The binder covers a mostly helical surface of a winged helix-turn-helix domain-containing protein from Candidatus Borrarchaeum sp., where hydrophobic side chains form a patch bordered by polar and charged ones.

The target's sequence is: MTLDMTDILIQSSPFPPIEEVLSSKGKIKILKILTHYEELNISEIVRRAQLNHATVTQHLDYFKTIGIVEEKSFGRIKIYRLSPEDAIVKVIRDLMESWEHSELSNNTRNSYV

The starting design is a helical minibinder of 75 residues: SKRIRAFIELLADFAEDALDELDAAEGSGDEDADEIIANIKAFLRLLLKALKKYVKLVDSKRGRRVIRRIERKIQ

Backbone model:
């Protein structure tokens, strides 16, 4: 959807619109992507999740805080993965596999990973 | 316990979104709605199991409320 000039104040916030921050679909998209790939940088996550960069950054920081995502830094380049051998991460992997079926039914149900 | 409380909040967020998706699927009349509903309910069952486990470790008013919502929809 293309925003008009009357929405500029909402879009001039340094943070994404509140709907994006509160939506667990964005968090689920990122976690699903990380269950399918061993390690990804932020640009790959943004591209695959089809979320804005600020939203992806906020979700990844949250996941780091709760200990389900690890970040490796090489200067300014940051690489992310789900924490290996973590009991909570095992629960997350099960949840993401189940969620993939429910979310993909709106578009195509043939893309399984 | 701060980590567990944060995880309960994450699970509760997922559950509320899944419950909204379930309501949408049940109201759609789409010919594939039964499969979508079954998939969402399977996801909610996993969330319920996880929520019950972690709310026992670190009590959460929101976690208990979400557990009841899931149980009404799928049990």
């Amino acid at each position: 959807m293309t925003l008009d000039m009357t929405d500029i104040l909402i879009q001039s916030s340094p943070f994404p619109p509140i709907e994006e921050v509160l939506s667990s679909k964005g968090k689920i998209k990122i976690l699903k992507i990380l269950t399918h790939y061993e390690e990804l940088n932020i640009s790959e996550i943004v591209r695959r999740a089809q979320l804005n960069h600020a939203t992806v950054t906020q979700h990844l920081d949250y996941f780091k805080t709760i200990g389900i995502v690890e970040e490796k830094s090489f200067g300014r380049i940051k690489i992310y993965r789900l924490s290996p051998e973590d009991a909570i991460v095992k629960v997350i992997r099960d949840l993401m596999e189940s969620w993939e079926h429910s979310e993909l039914s709106n578009n195509t149900r043939n893309s399984y990973v | 316990s701060k980590r567990i409380r944060a995880f309960i909040e994450l699970l509760a967020d997922f559950a509320e979104d899944a419950l909204d998706e379930l309501d949408a699927a049940e109201g759609s009349g789409d010919e594939d709605a039964d499969e979508i509903i079954a998939n969402i309910k399977a996801f909610l069952r996993l969330l319920l199991k996880a929520l019950k486990k972690y709310v026992k470790l670190v009590d959460s008013k929101r976690g208990r409320r979400v557990i009841r919502r899931i149980e009404r929809k799928i049990q």

Every structure and outcome here is a computer prediction, not a measurement. Each mutant is made from and compared with the working design, initially the starting sequence, and its changes are kept only if it ranks higher.

What happens with lysine in place of Leu46, in the binder's second helix? Predicted affinity falls sharply. The leucine only grazes target Asp94, Leu95 and Ser98, yet the mutant cannot be placed reliably. A charge may be unwelcome beside Leu95, but such light contacts hardly explain the size of the loss.

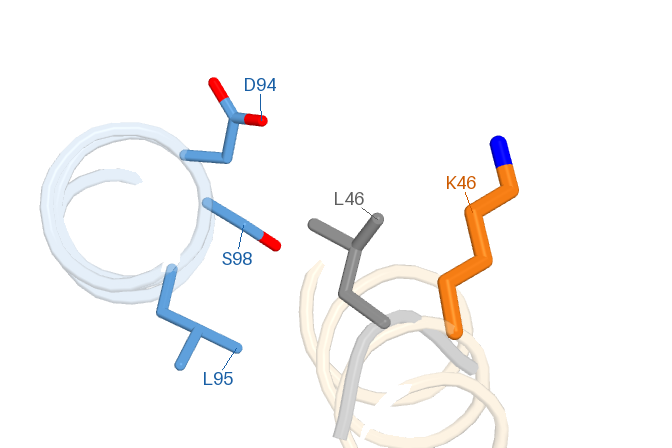
Lysine (orange) in place of Leu46 (gray), overlaid on the earlier pose, with target Asp94, Leu95 and Ser98 in blue. In every panel, a dashed line is a polar contact in that particular model; the discussion ignores those that don't recur across predictions.

How does valine in place of Asp17, in the first helix, fare? It ranks far higher and becomes the working design. Aspartate hydrogen-bonds to target Ser24, whereas valine nestles against Ser24, Lys25, Ile28 and Trp99. This partly greasy site probably suits a nonpolar group better than a charge that must shed water. The binder's second helix also gains contacts with target Ser105, Asn106 and Arg109.

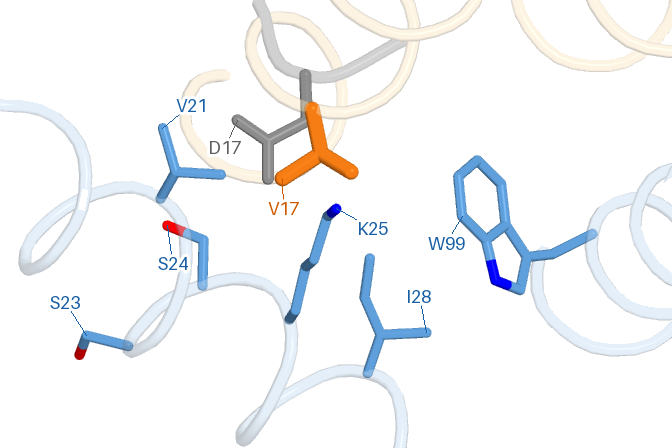
Valine in place of Asp17, with target Ser24, Lys25, Ile28 and Trp99.

What about tyrosine in place of Phe43, in the second helix? The predicted effect is strongly negative. Phenylalanine lies against target Leu95, Ser98 and Trp99, and the mutant yields no dependable arrangement. The added hydroxyl may lack room or a hydrogen-bond partner.

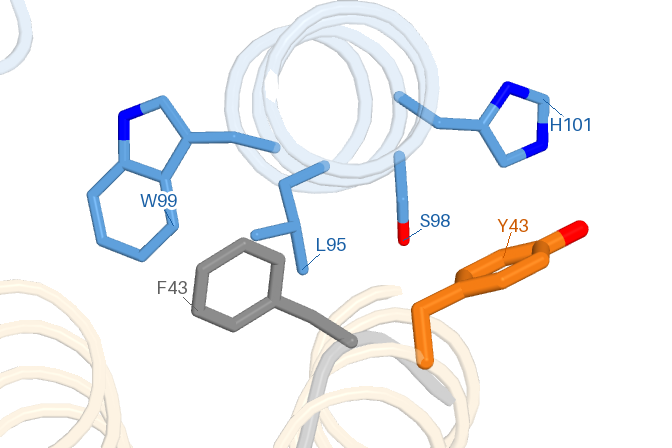
Tyrosine in place of Phe43, overlaid on the earlier pose, with target Leu95, Ser98 and Trp99.

What follows from aspartate in place of Ser28 and glycine in place of Asp32, where the first two helices meet? The ranking barely moves. Asp28 turns a faint contact with target Arg109 into a salt bridge, and Gly32 newly brushes that arginine. Exposed salt bridges often add little, because water competes for both charges.

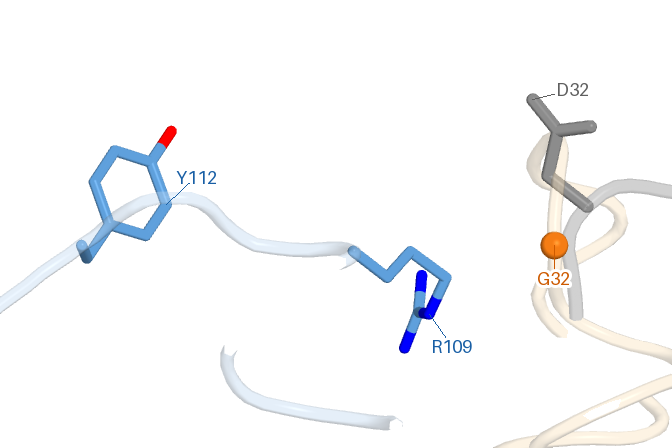
Glycine in place of Asp32, with target Arg109 and Tyr112.

What if the second helix carries arginine in place of Ile36 and lysine in place of Leu46? Predicted affinity is much lower. Ile36 rests on target Ser105, Asn106 and Arg109, and Leu46 on Asp94 and Leu95, but the mutant's placement is uncertain. Lys46 is the likelier cause, given its earlier result alone.

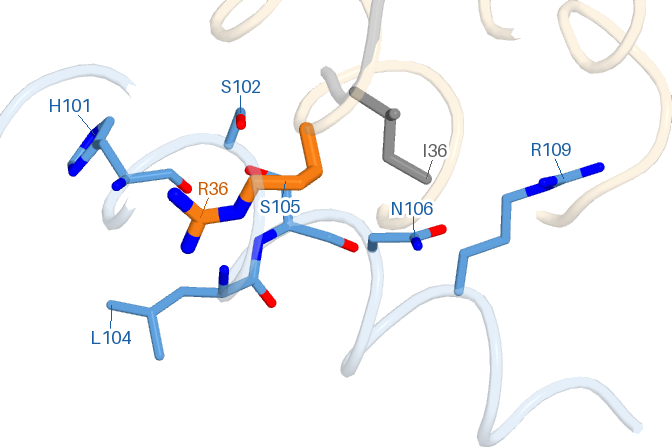
Arginine in place of Ile36, overlaid on the earlier pose, with target Ser105, Asn106 and Arg109.

How do glutamine in place of Arg3 and tryptophan in place of Glu9, in the first helix, fare? The mutant ranks far lower, with no trustworthy pose. Arg3 hydrogen-bonds to the backbone of target Ile66 and Gly67, leans on Ile66 and Ile88, and pairs with Asp86, while Glu9 merely skims Tyr62. Shorter, neutral glutamine probably cannot sustain that network, though the bulky tryptophan may contribute.

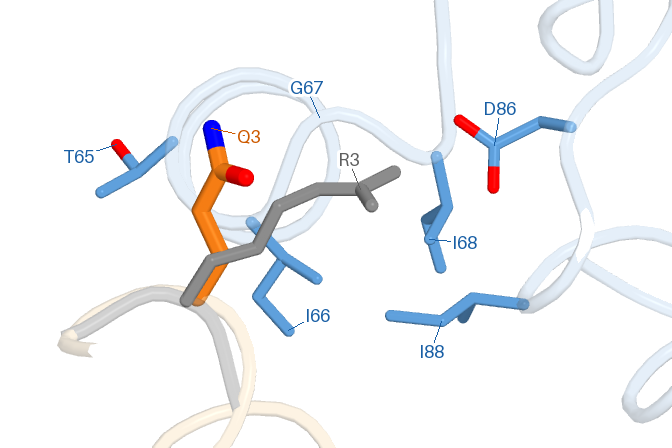
Glutamine in place of Arg3, overlaid on the earlier pose, with target Ile66, Gly67, Asp86 and Ile88.

What comes of aspartate in place of Glu16, in the first helix, with arginine in place of Ile36? Predicted affinity rises, and both changes enter the working design. Position 16 has no lasting target contact either way. Arg36 keeps isoleucine's contact with target Asn106 and adds a hydrogen bond to the Ser102 backbone. Binder Phe14 also reaches target Leu95, and binder Ala18 and Glu21 meet target Trp99. Arginine seems the likelier contributor, but neither change is tested alone.

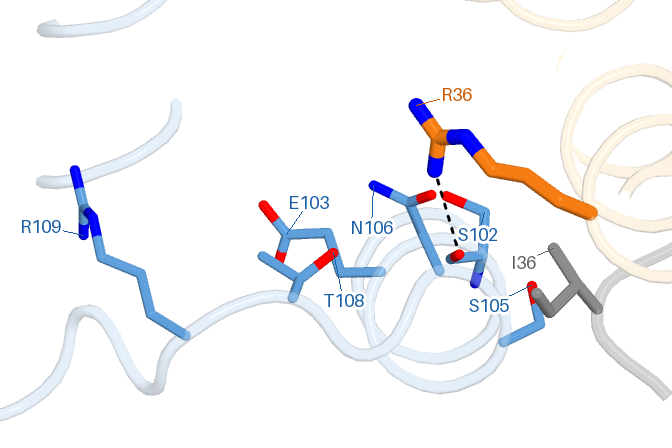
Arginine in place of Ile36, with target Ser102, Ser105, Asn106 and Arg109.

What about isoleucine in place of Leu10 and aspartate in place of Glu21, both in the first helix? This mutant ranks lower. Position 10 shifts from target Phe63 and Ile66 to Tyr62 and Phe63. The shorter Asp21 loses the salt bridge to target Lys25 and scarcely reaches Trp99. Either change could be responsible.

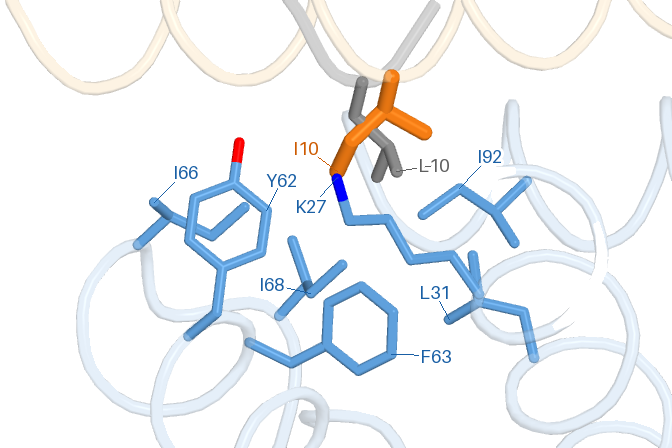
Isoleucine in place of Leu10, with target Tyr62, Phe63 and Ile66.

And isoleucine in place of Leu10 alone? Predicted affinity falls steeply. Isoleucine retains target Phe63 and Ile66 and adds Tyr62, but binder Glu21 loses its salt bridge. Branching next to the backbone may alter how the helix sits, although the contacts do not explain why this costs more than the double change.

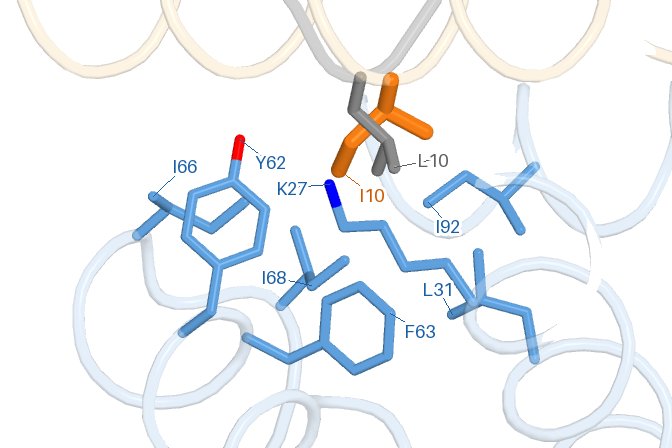
Isoleucine in place of Leu10, with target Leu31, Tyr62, Phe63 and Ile66.

What does leucine in place of Phe7, in the first helix, do? Its predicted effect is negative. The ring spans target Ile88, Val91 and Ile92, while leucine misses Ile92. Nearby binder residues also lose contacts with target Gly67, Phe63 and Leu31, suggesting that the larger side chain helps seat the helix.

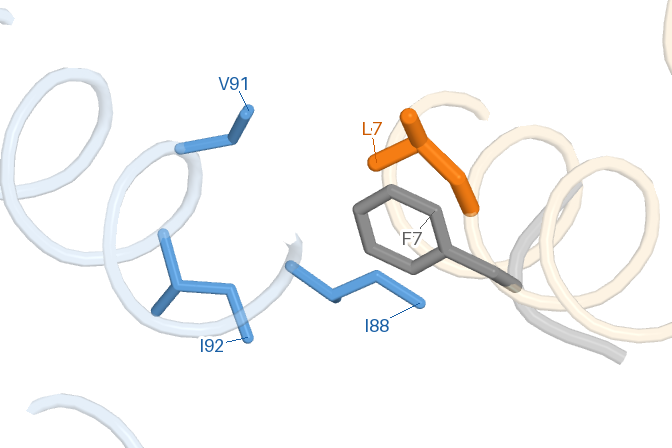
Leucine in place of Phe7, with target Ile88, Val91 and Ile92.

How does lysine in place of Glu21 compare? Predicted affinity is lower. Lysine still touches target Trp99 but forms its salt bridge with Glu103 instead of Lys25. The new pairing apparently does not offset the losses, which include binder Arg36's backbone hydrogen bond to target Ser102.

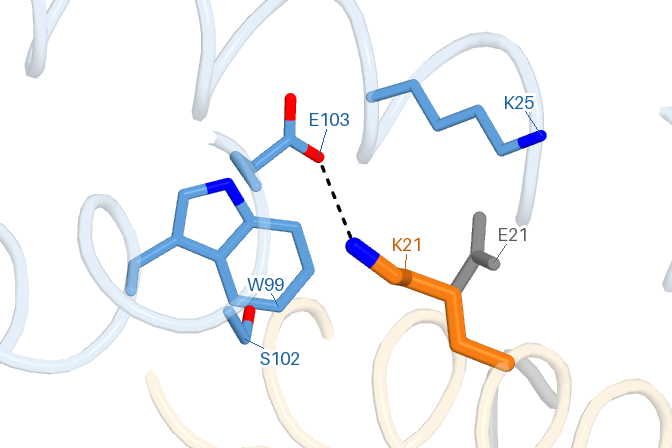
Lysine in place of Glu21, with target Lys25, Trp99 and Glu103.

What happens with aspartate in place of Glu9? Predicted affinity is essentially unchanged. Either acid only grazes target Tyr62, so length seems unimportant here. Binder Arg36 moves its hydrogen bond from target Ser102 to Asn106 without evident cost.

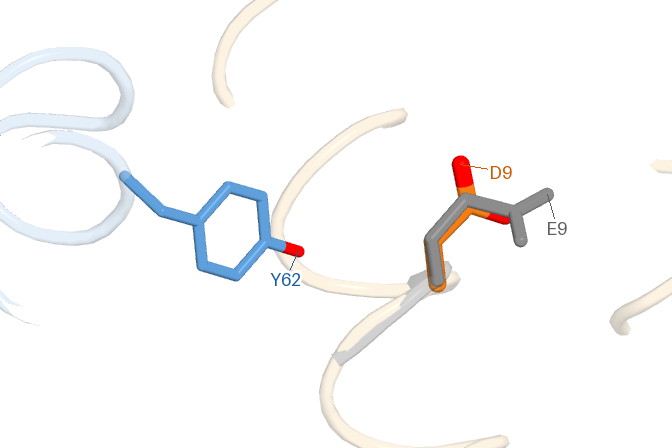
Aspartate in place of Glu9, with target Tyr62.

Where does glutamine in place of Glu21 rank? It ranks lower. Glutamine preserves the size and the contact with target Trp99, but cannot form the salt bridge to Lys25, and contacts with target Ile66 and Ser102 lapse elsewhere. Taken together, the mutants at position 21 suggest that negative charge matters, and perhaps reach too.

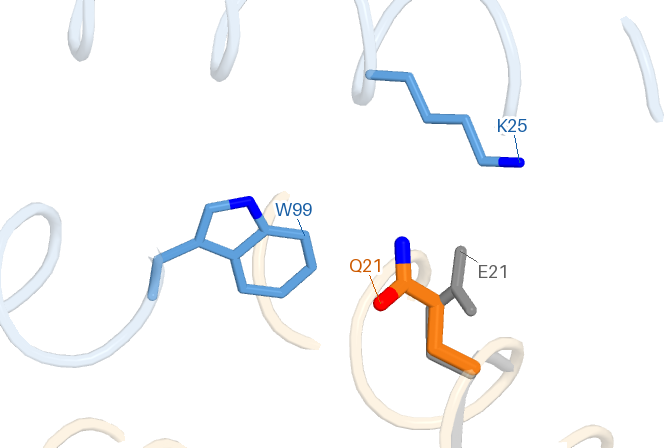
Glutamine in place of Glu21, with target Lys25 and Trp99.

What if the first helix has lysine in place of Arg3 and valine in place of Asp13? The predicted effect is large and negative. Lysine keeps target Asp86 and Ile88 but loses the backbone hydrogen bonds that arginine's forked tip can supply. Val13 touches target Ser24 and gives up the salt bridge to Lys27. The two losses cannot be separated.

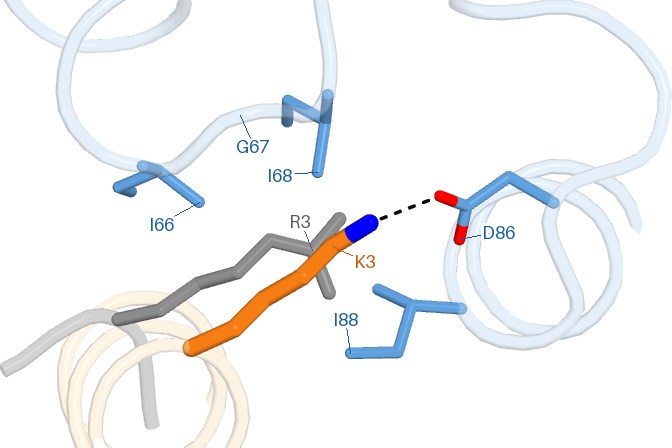
Lysine in place of Arg3, with target Ile66, Gly67, Asp86 and Ile88.

What results from combining isoleucine in place of Leu10 with lysine in place of Leu46? Predicted affinity falls. Ile10 trades target Phe63 for Ile92, Lys46 trades target Asp94 for Ser98, and binder Phe14 loses target Leu31 and Leu95. Poorer hydrophobic packing is a plausible cause, but why the pair costs less than either earlier single change is unclear.

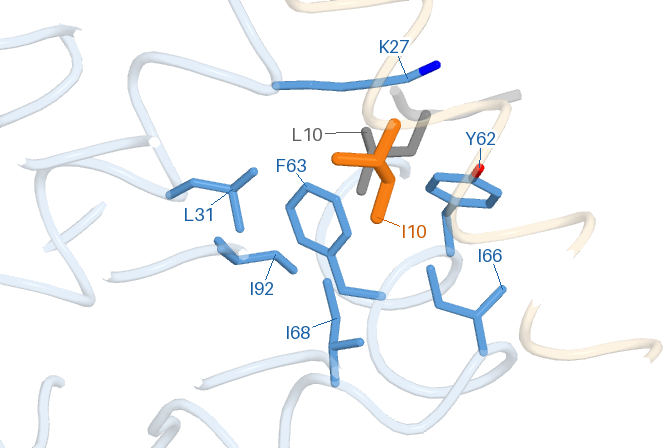
Isoleucine in place of Leu10, with target Phe63, Ile66 and Ile92.

How does tyrosine in place of Phe14, in the first helix, fare? It ranks far lower, and no reliable complex emerges. Phenylalanine sits among target Ile28, Leu31, Leu95 and Met96, nonpolar surroundings that probably offer a hydroxyl neither space nor a partner.

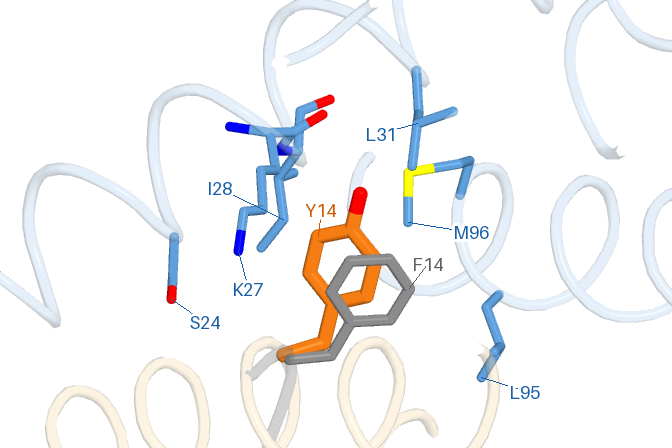
Tyrosine in place of Phe14, overlaid on the earlier pose, with target Ile28, Leu31, Leu95 and Met96.

What about leucine in place of Arg3, with lysine in place of Glu35 in the second helix? Predicted affinity is far lower, and the binder shifts. Leu3 only skims target Thr65 and Ile66, while Lys35 loosens glutamate's contact with target Ser105. Losing arginine's polar network is the probable cause, though the change is not isolated.

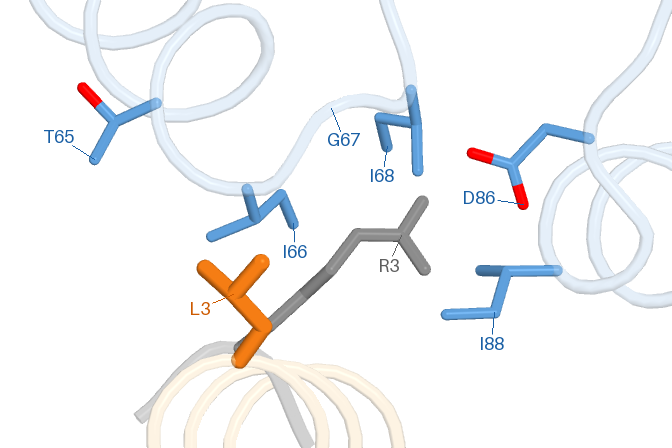
Leucine in place of Arg3, with target Thr65, Ile66, Gly67 and Asp86.

What does glycine in place of Ala6, in the first helix, do? The predicted effect is roughly neutral. The methyl group's contact with target Ile66 disappears, but the binder backbone still hydrogen-bonds to Tyr62. New contacts from binder Leu10 to target Leu31 and Tyr62 may offset the losses, which include Glu21's salt bridge.

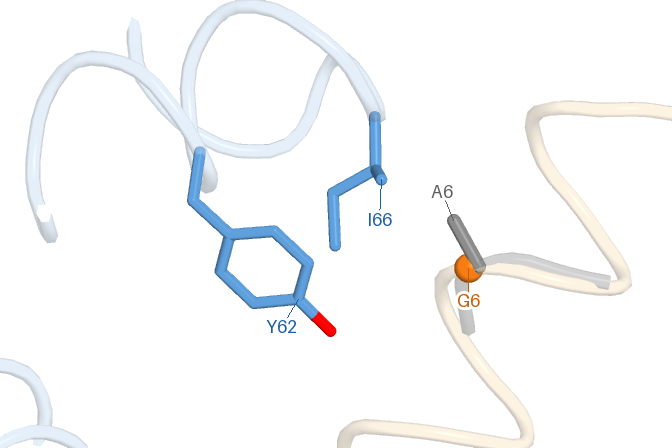
Glycine in place of Ala6, with target Tyr62 and Ile66.

How does valine in place of Arg69, in the third helix, compare? It ranks about the same. Neither side chain keeps up contact with the target, which probably explains the indifference.

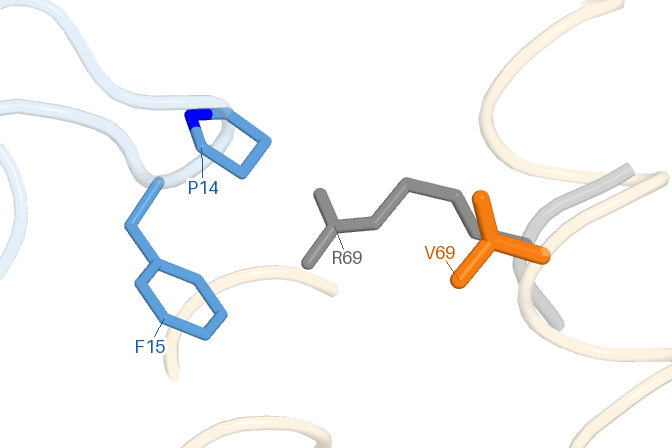
Valine in place of Arg69, with target Pro14 and Phe15.

The best design overall carries aspartate in place of Glu16, valine in place of Asp17 and arginine in place of Ile36. It ranks far higher than the start, and its interface is predicted with confidence.

Its sequence is: SKRIRAFIELLADFADVALDELDAAEGSGDEDADERIANIKAFLRLLLKALKKYVKLVDSKRGRRVIRRIERKIQ

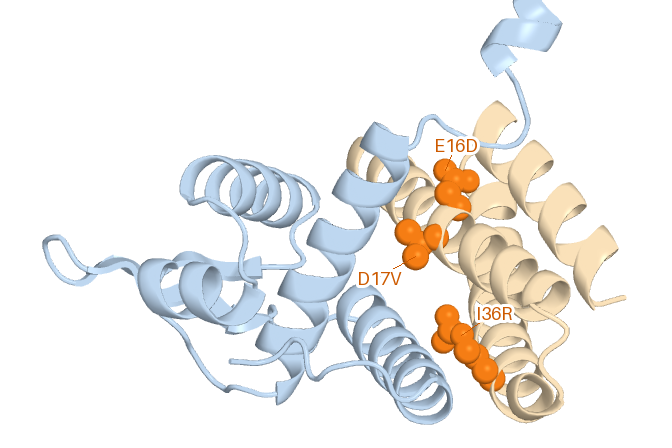
The whole final complex, with the target pale blue, the binder pale orange and side chains that differ from the start as orange spheres.

The predictions favor a binder with a closely fitted hydrophobic face: Phe7 on target Ile88, Val91 and Ile92; Leu10 on target Phe63 and Ile66; Phe14 and Phe43 around target Leu95; and a small nonpolar side chain at position 17 against target Ile28 and Trp99. Around that face they favor Arg3 for target Asp86 and the Ile66 and Gly67 backbone, and Glu21 for target Lys25. Asp13 facing target Lys27 and Arg36 near target Ser102 also appear useful, though their evidence, like that for Arg3, comes from paired changes.

The predictions disfavor tyrosine at binder positions 14 and 43, leucine at 7, isoleucine at 10, aspartate at 17, lysine at 46, and loss of the negative charge at 21. They are largely indifferent to the changes tried at positions 6, 9, 28, 32 and 69.